Side-chain recognition between a minibinder and a PPOX class F420-dependent enzyme

The target is a PPOX class F420-dependent enzyme from Gammaproteobacteria, possibly a single domain of the full protein. Its partner here is a helical minibinder of 81 residues.

Target sequence: MGRNQLSSAKYLSFATFRKNGKAVATPVWFAEEASVFYIFSASDAGKVKRLRHSGRSRIAACSATGKLMGEWVDTLAELIPDRDGEKEALAALRRKYGWQMWTTDFLSKLSGKIDKRAYIRVRVQSEAPSGQMNHG

Starting binder sequence: SLSVEEKVKKDIKQFRKELKEFLNQLKPKLSRKETVIAGYASAGSLNYYLAKKYGLSKKKRKEVMKILIKIVDEELKKLFN

A model of the two together, with the target as the first chain:
């Protein structure tokens, strides 16, 4: 399934949707743990603003420059509201990206941006059971 | 099995490859000055990590840091030439 390409990828294209339905995708770092994808962003970024409106999202494996390397997978994303959840996301990202995440955290602290991050939890939407068809 | 010195050399070789990609990702998002700071901060981050991971002496940490700074100098020169 497309899930295996996601698990082995270094980057994801992460698409969020404007109110008019238009998708906006950017390449992001991510860490997958226990079937959850963790992402971070500047709290004033467009993707964060869109996620306040709707958790609808899509992910696909991509290159560092955003060239797609797999199919889009429908997901549900949420902004992590609590400090413990944010620590969990940061720890996962540090385990995957090592010294690169440490450098990024240092730069964010130096610029005063470390407190202006949003952390995002992304889950692949399971296929609907056949019973959903019965309710229309 | 690899000695500590061989493991450190291997990790430094991998750092050069990863640093190139990392700085290329940062360049369009940051000023030139910020990107330069990121380069040297990366050397510090790896040096700290290696010192902790392998229990490096103060003398060895200094030697490794000189090597990492040289790598950063070379990669920044390529990035901004």
């Amino acid at each position: 399934m497309g899930r295996n390409q996601l698990s082995s990828a270094k980057y994801l294209s992460f698409a969020t949707f404007r109110k008019n339905g238009k998708a906006v995708a950017t390449p992001v770092w991510f860490a997958e743990e226990a079937s959850v994808f963790y992402i971070f962003s500047a709290s004033d970024a467009g993707k964060v603003k869109r996620l306040r409106h709707s958790g609808r999202s899509r992910i696909a494996a991509c290159s560092a420059t955003g060239k797609l390397m797999g199919e889009w997978v429908d997901t549900l994303a949420e902004l992590i509201p609590d400090r413990d959840g944010e620590k969990e996301a940061l720890a996962a990202l540090r385990r995957k990206y090592g010294w690169q995440m440490w450098t990024t955290d240092f730069l964010s602290k130096l610029s005063g941006k470390i407190d202006k991050r949003a952390y995002i939890r992304v889950r692949v939407q399971s296929e609907a059971p056949s019973g959903q068809m019965n309710h229309g | 099995s690899l000695s500590v010195e061989e493991k450190v050399k291997k990790d430094i070789k991998q750092f050069r490859k990863e640093l190139k990609e990392f700085l290329n990702q940062l360049k369009p998002k940051l000023s030139r000055k910020e990107t330069v700071i990121a380069g040297y901060a990366s050397a510090g981050s790896l040096n700290y990590y290696l010192a902790k991971k392998y229990g490096l002496s103060k003398k060895k940490r200094k030697e490794v840091m000189k090597i990492l700074i040289k790598i950063v100098d070379e990669e920044l020169k390529k990035l901004f030439n």

The site on the target has a helical part, rich in aromatic and aliphatic side chains, made up of W99, Q100, W102, T103, T104, F106 and L107. Nearby loops contribute K10, Y11, W29 and A64. In the starting design, the binder's first helix spans both parts, while its second lies against the helical one.

All structures and outcomes here are computed rather than measured, with each effect judged by comparing how predicted interfaces score. Each step alters the current lead, meaning the best design so far, and is compared with it.

Step 1, E18D in the binder's first helix, is predicted to be advantageous. The glutamate lies against target W99 and hydrogen-bonds to it. Aspartate, one carbon shorter, still touches the ring but exchanges that bond for a salt bridge to target K10. The charge pair plausibly outweighs the losses at binder Q25, which gives up its packing with target Y11 and its hydrogen bond to target W29. E18D is carried forward.

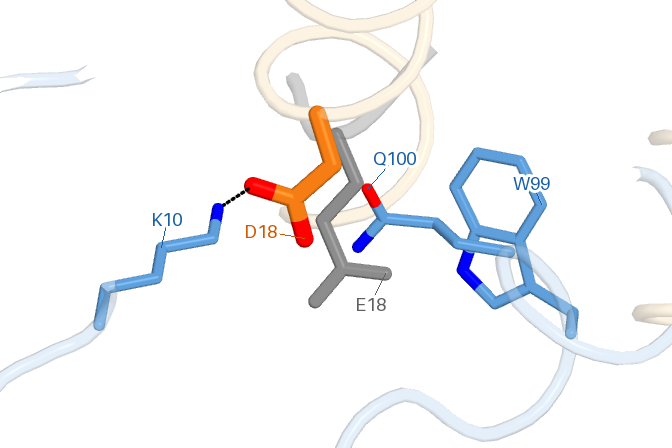
E18D beside target K10, W99 and Q100, with the old side chain in gray, the new one in orange and target residues in blue. These views use one predicted model apiece and draw its polar contacts as dashes; only those that persist from model to model count as bonds in the text.

Step 2 combines S42N and L46N in the second helix and is predicted to be very damaging. Both original residues rest against target W99, and the serine also hydrogen-bonds to target T103. The variant has no reliably modelled position on the target. Asparagine may be too large at 42 or too polar at 46, but the effects cannot be separated.

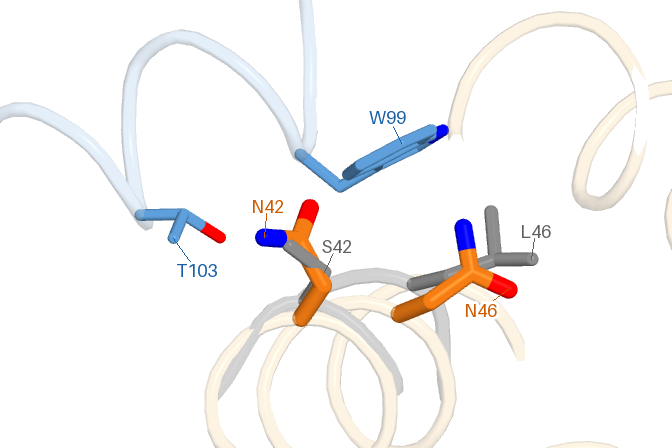
S42N and L46N with target W99 and T103.

With L19R and L26A in step 3, predicted affinity decreases sharply. In the current lead's first helix, L19 meets target W99 and L26 grazes target L107. The variant cannot be placed with confidence. A charge in a hydrophobic contact could be responsible, as could the loss of leucine's bulk at 26.

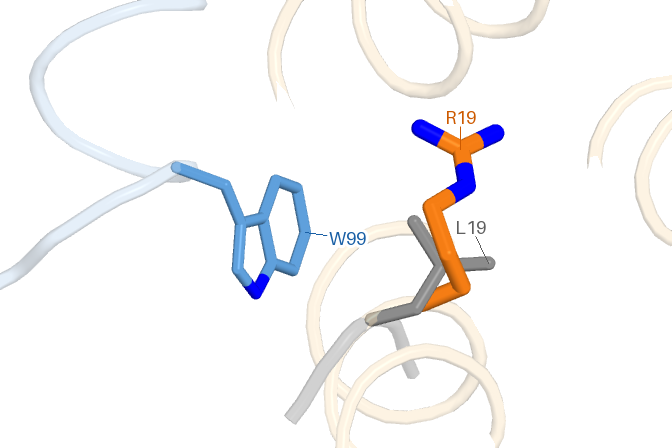
L19R beside target W99.

Step 4, Y48M in the second helix, is predicted to be tolerated. The tyrosine lies against target W102, which methionine only brushes, so this aromatic contact appears to contribute little. With nothing gained, the current lead retains Y48.

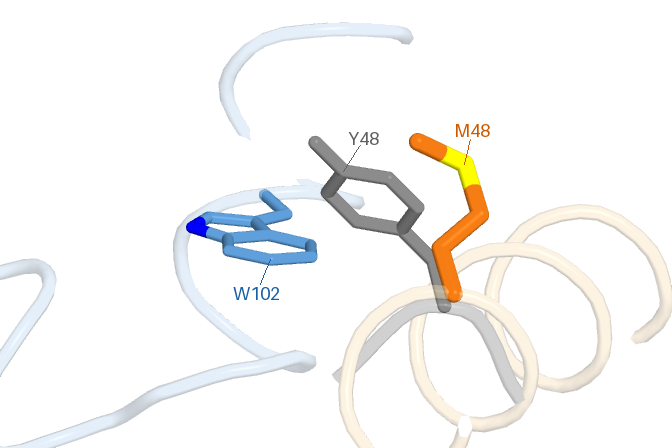
Y48M beside target W102.

L26K, in step 5, is far inferior by the score. The leucine only skims target L107, and lysine finds no stable partner. Binder Q25 also loses its hydrogen bond to target Y11, and binder Y48 leaves target W102. So large an effect from so marginal a contact suggests that L26 helps hold the binder's helices in position.

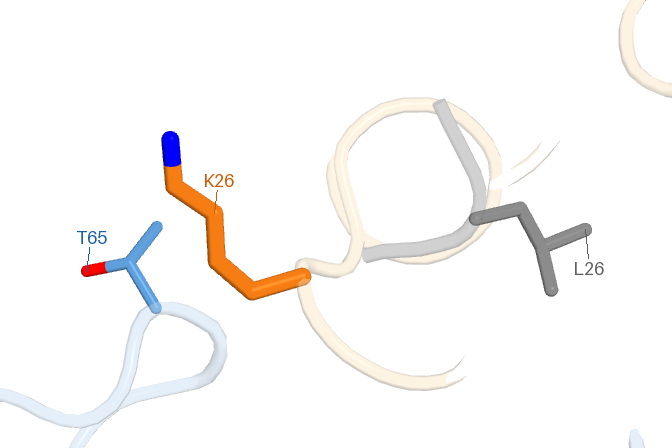
L26K near target T65, with the old binder superimposed on the new pose.

Step 6 introduces A38Q in the second helix and is predicted to be very harmful. Alanine's methyl group fits against target L107, whereas glutamine yields no dependable complex. The helices probably approach too closely here to admit a long polar side chain.

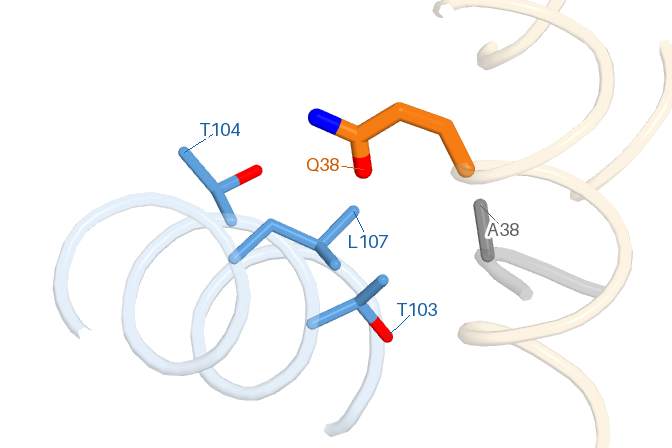
A38Q with target T103, T104 and L107.

In step 7, Y48I is predicted to be harmless, though it brings no gain and is not kept. Isoleucine fails to maintain the tyrosine's contact with target W102. Like the methionine result, this suggests that the contact is dispensable.

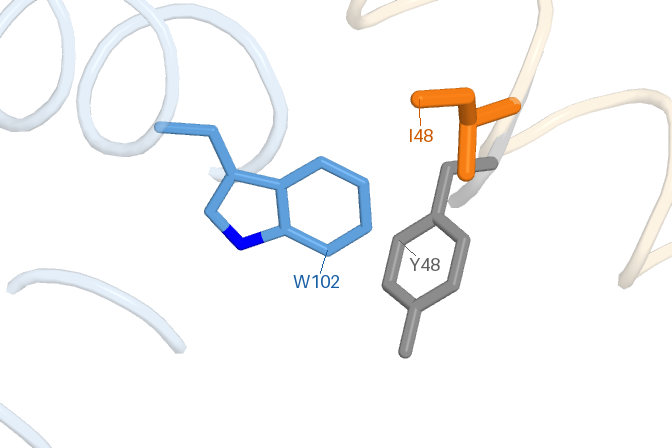
Y48I near target W102.

Step 8 makes the change E21N in the first helix, and predicted affinity decreases. The glutamate engages the target's loops through a salt bridge to K10, a hydrogen bond to Y11 and packing against Y11 and A64. Asparagine sustains none of these, presumably for want of both reach and charge. The hydrogen bond from binder S42 to target T103 also disappears, and the current lead stands.

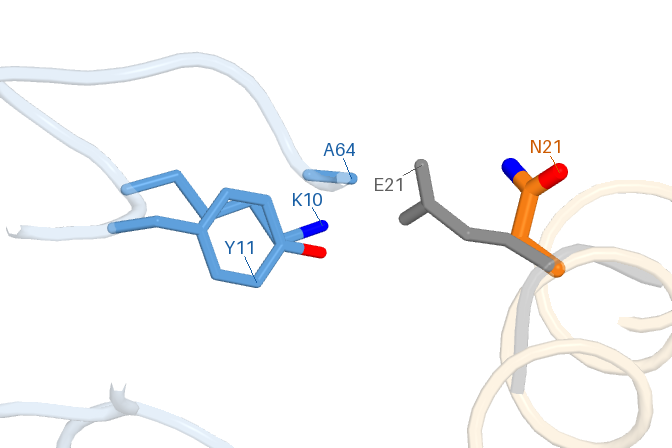
E21N with target K10, Y11 and A64.

F22K, in step 9, is predicted to be severely damaging. From the first helix, the phenylalanine nestles among target W29, W99, Q100 and T103, linking the two parts of the site. With lysine, no trustworthy arrangement emerges. A flexible, charged chain is probably a poor substitute for a flat nonpolar ring among tryptophans.

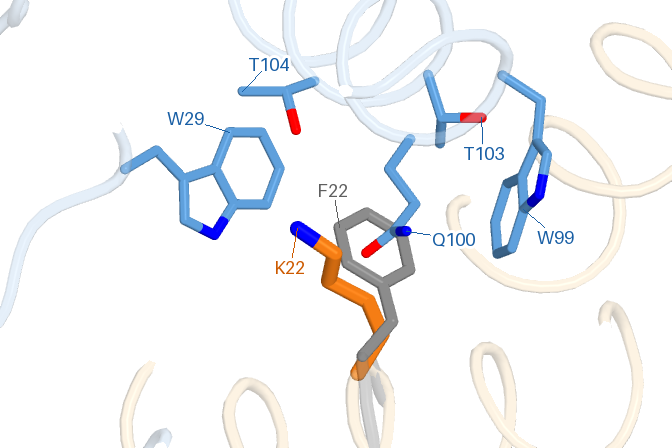
F22K with target W29, W99, Q100, T103 and T104, the variant superimposed on the earlier design's pose.

Step 10, S42M, is much inferior by the score. Serine fits against target W99 while hydrogen-bonding to target T103, and the methionine variant has no reliable placement. Methionine lacks the hydroxyl and needs far more room, so crowding is a likely cause.

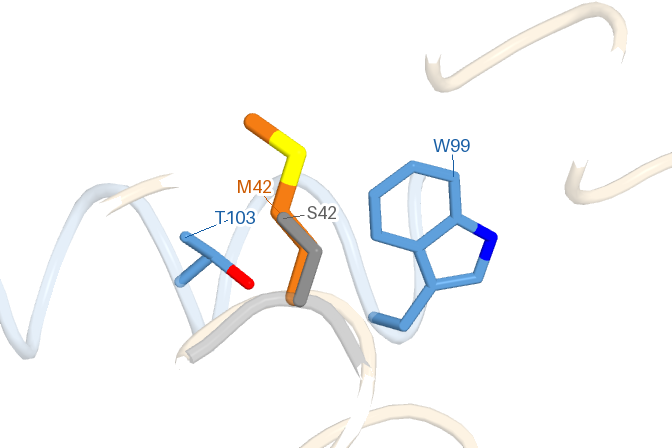
S42M with target W99 and T103, the variant superimposed on the earlier design's pose.

When step 11 pairs D18Y with Y48M, predicted affinity decreases greatly. In the current lead, D18 contacts target K10 and W99, and Y48 contacts target W102, but the variant's model is too uncertain for comparison. Since Y48M alone is tolerated, suspicion falls on D18Y, which puts a bulky neutral ring in place of the salt-bridging carboxylate.

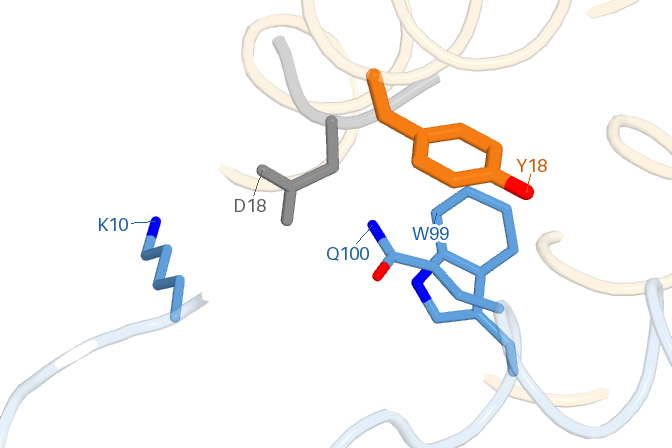
D18Y with target K10, W99 and Q100.

Step 12, F22V, is predicted to be very harmful. Valine is nonpolar but probably too short to span target W29, W99, Q100 and T103 as phenylalanine does, and no convincing complex results. Taken with F22K, this suggests that the position needs size and shape as well as hydrophobicity.

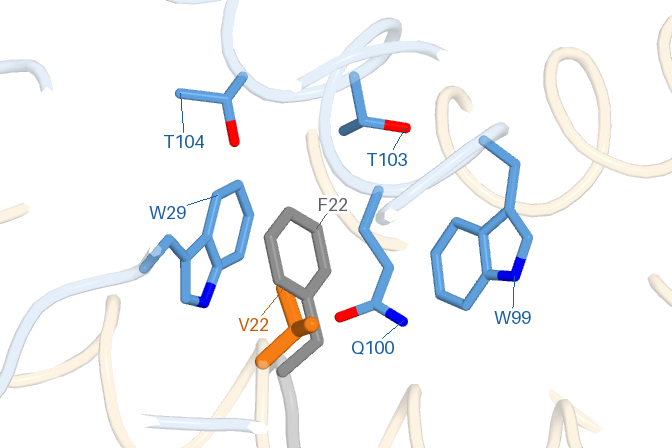
F22V with target W29, W99, Q100, T103 and T104.

In step 13, I37F in the second helix leaves predicted affinity about the same. Isoleucine lightly touches target F106, L107 and L110, and the larger ring settles against them. However, binder S42 loses its hydrogen bond to target T103, which may offset the added packing. The change is not kept.

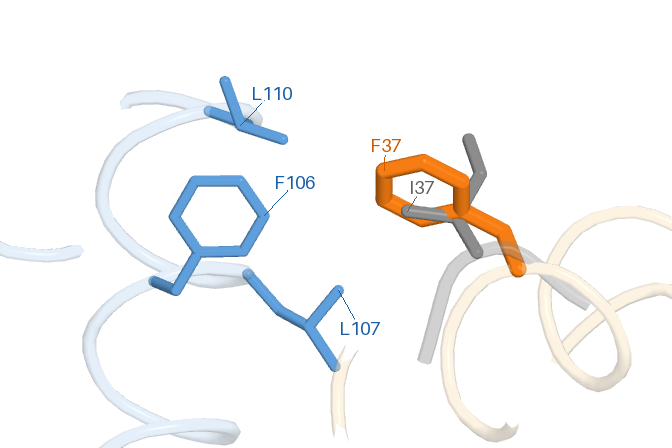
I37F with target F106, L107 and L110.

D18L, in step 14, is predicted to be highly damaging. Leucine branches like aspartate and might suit target W99, but it cannot pair with target K10, and the binder's placement becomes uncertain. Across the residues tried at 18, the pattern points to a preference for negative charge, best carried on a short side chain.

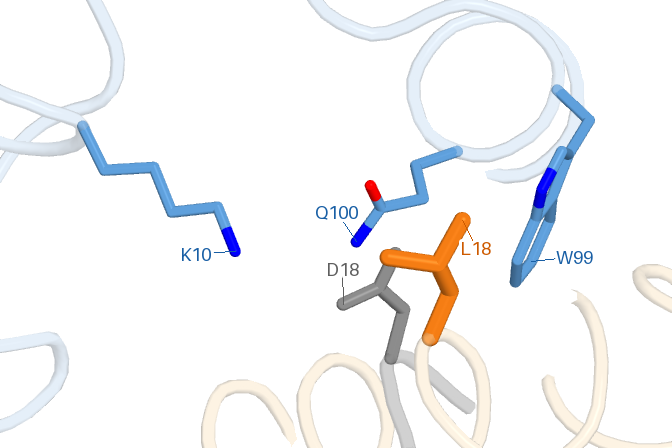
D18L with target K10, W99 and Q100.

Step 15, Y49E in the second helix, is predicted to be helpful. The tyrosine leans on target W102, whereas glutamate hydrogen-bonds to the backbone of target W99. Binder Q25 also recovers its hydrogen bond to target W29, while binder Y48 parts from target W102. The polar contacts may be worth more than the aromatic ones they replace. The current lead now carries E18D and Y49E.

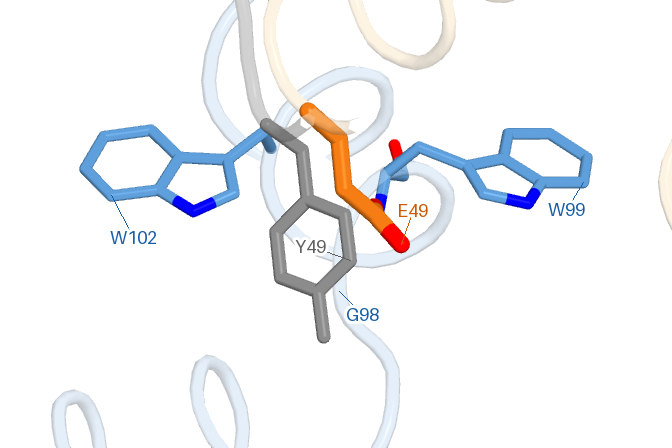
Y49E with target G98, W99 and W102.

Step 16, K10M, changes the binder's own K10 and is predicted to be harmless. Neither lysine nor methionine makes lasting contact with the target from this first-helix position, which fits the neutral result. The lysine stays.

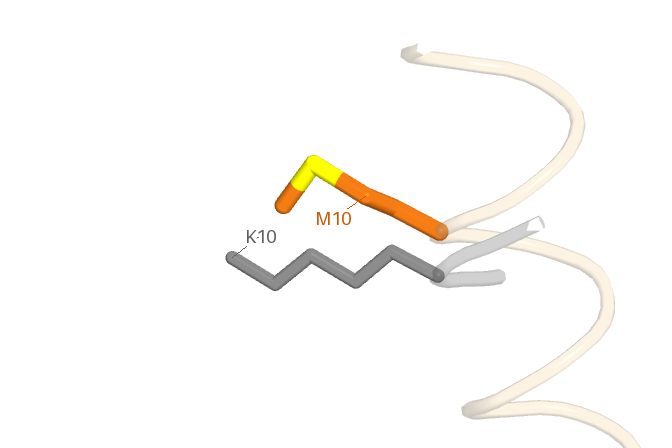
Binder K10M, with no target residue near enough to be drawn.

Step 17 joins S45R and L46I in the second helix, and predicted affinity increases. Binder S45 touches target W99 and hydrogen-bonds to target T103. Arginine gives up that bond but extends along both target W99 and W102, while isoleucine at 46 preserves leucine's contact with target W99. Arginine's long chain and flat cationic tip generally suit tryptophan rings, although neither change is tested alone and the credit belongs to the pair. Binder E49 loses its bond to the target backbone, so that bond seems not to be essential. Both changes enter the current lead.

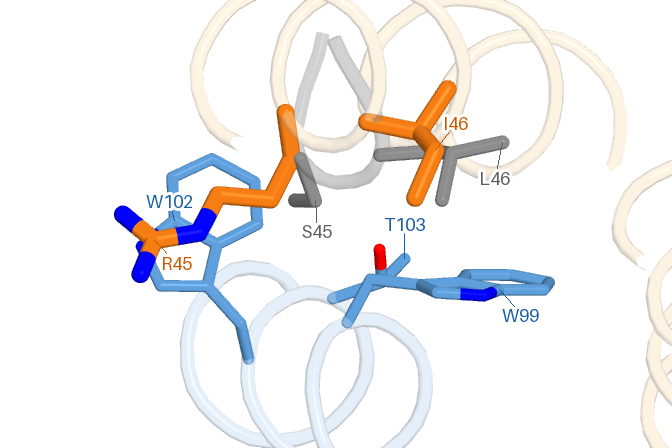
S45R and L46I with target W99, W102 and T103.

E21R with S42N, in step 18, is far inferior by the score. Arginine reverses the charge facing target K10, and asparagine enlarges the small residue beside target W99 and T103. No dependable complex is modelled, and either repulsion or crowding could explain it. S42N also appears in the damaging pair of step 2, but never alone.

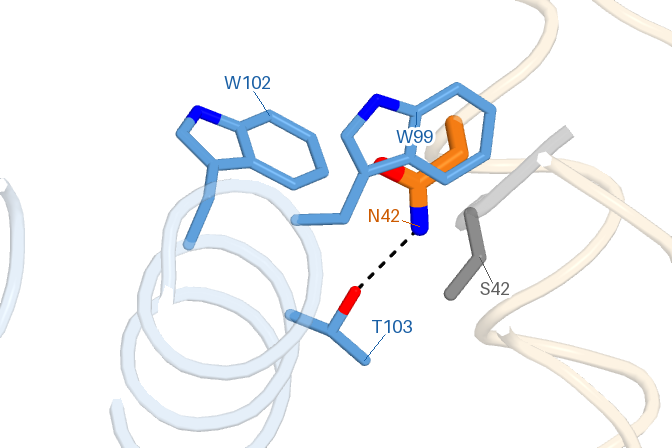
S42N with target W99, W102 and T103.

Step 19 combines D11E in the first helix with K77E in the third and is predicted to be tolerated. Neither position holds a steady contact with the target before or after, which probably explains why even a charge reversal makes little difference. Neither change is kept.

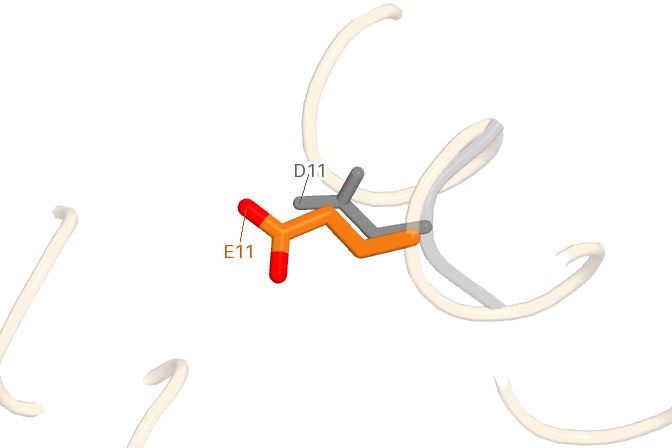
D11E, with no target residue near enough to be drawn.

The best design overall is the one from step 17, which carries E18D, S45R, L46I and Y49E. It is far superior to the starting design by the score, and its interface is predicted with confidence.

Final binder sequence: SLSVEEKVKKDIKQFRKDLKEFLNQLKPKLSRKETVIAGYASAGRINYELAKKYGLSKKKRKEVMKILIKIVDEELKKLFN

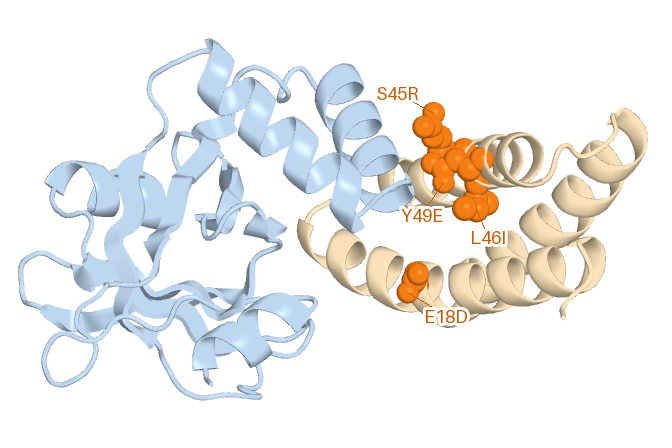
The whole final complex, with the target in pale blue, the binder in pale orange and side chains that differ from the start as orange spheres.

The predictions favor a binder that surrounds target W99, here with F15, D18, L19, F22, S42, R45 and I46. On the binder's first helix, they favor a large aromatic ring at 22 and acidic side chains facing target K10, with aspartate at 18 and glutamate at 21. Binder Q25 adds hydrogen bonds to target Y11 and W29, and leucine is best retained at 19 and 26. On the second helix, they favor small residues at the apparent points of close approach, with alanine at 38 against target L107 and serine at 42 against target W99 and T103. Farther along that helix, they favor arginine at 45 together with isoleucine at 46, and glutamate over tyrosine at 49.

Binder positions 10, 11, 37, 48 and 77 accept the substitutions tried with little predicted effect. The changes the predictions warn against are removing the negative charge at 18 or 21, replacing the ring at 22 with a small or charged side chain, adding bulk at 38 or 42, and placing a positive charge at 26 or, less certainly, at 19.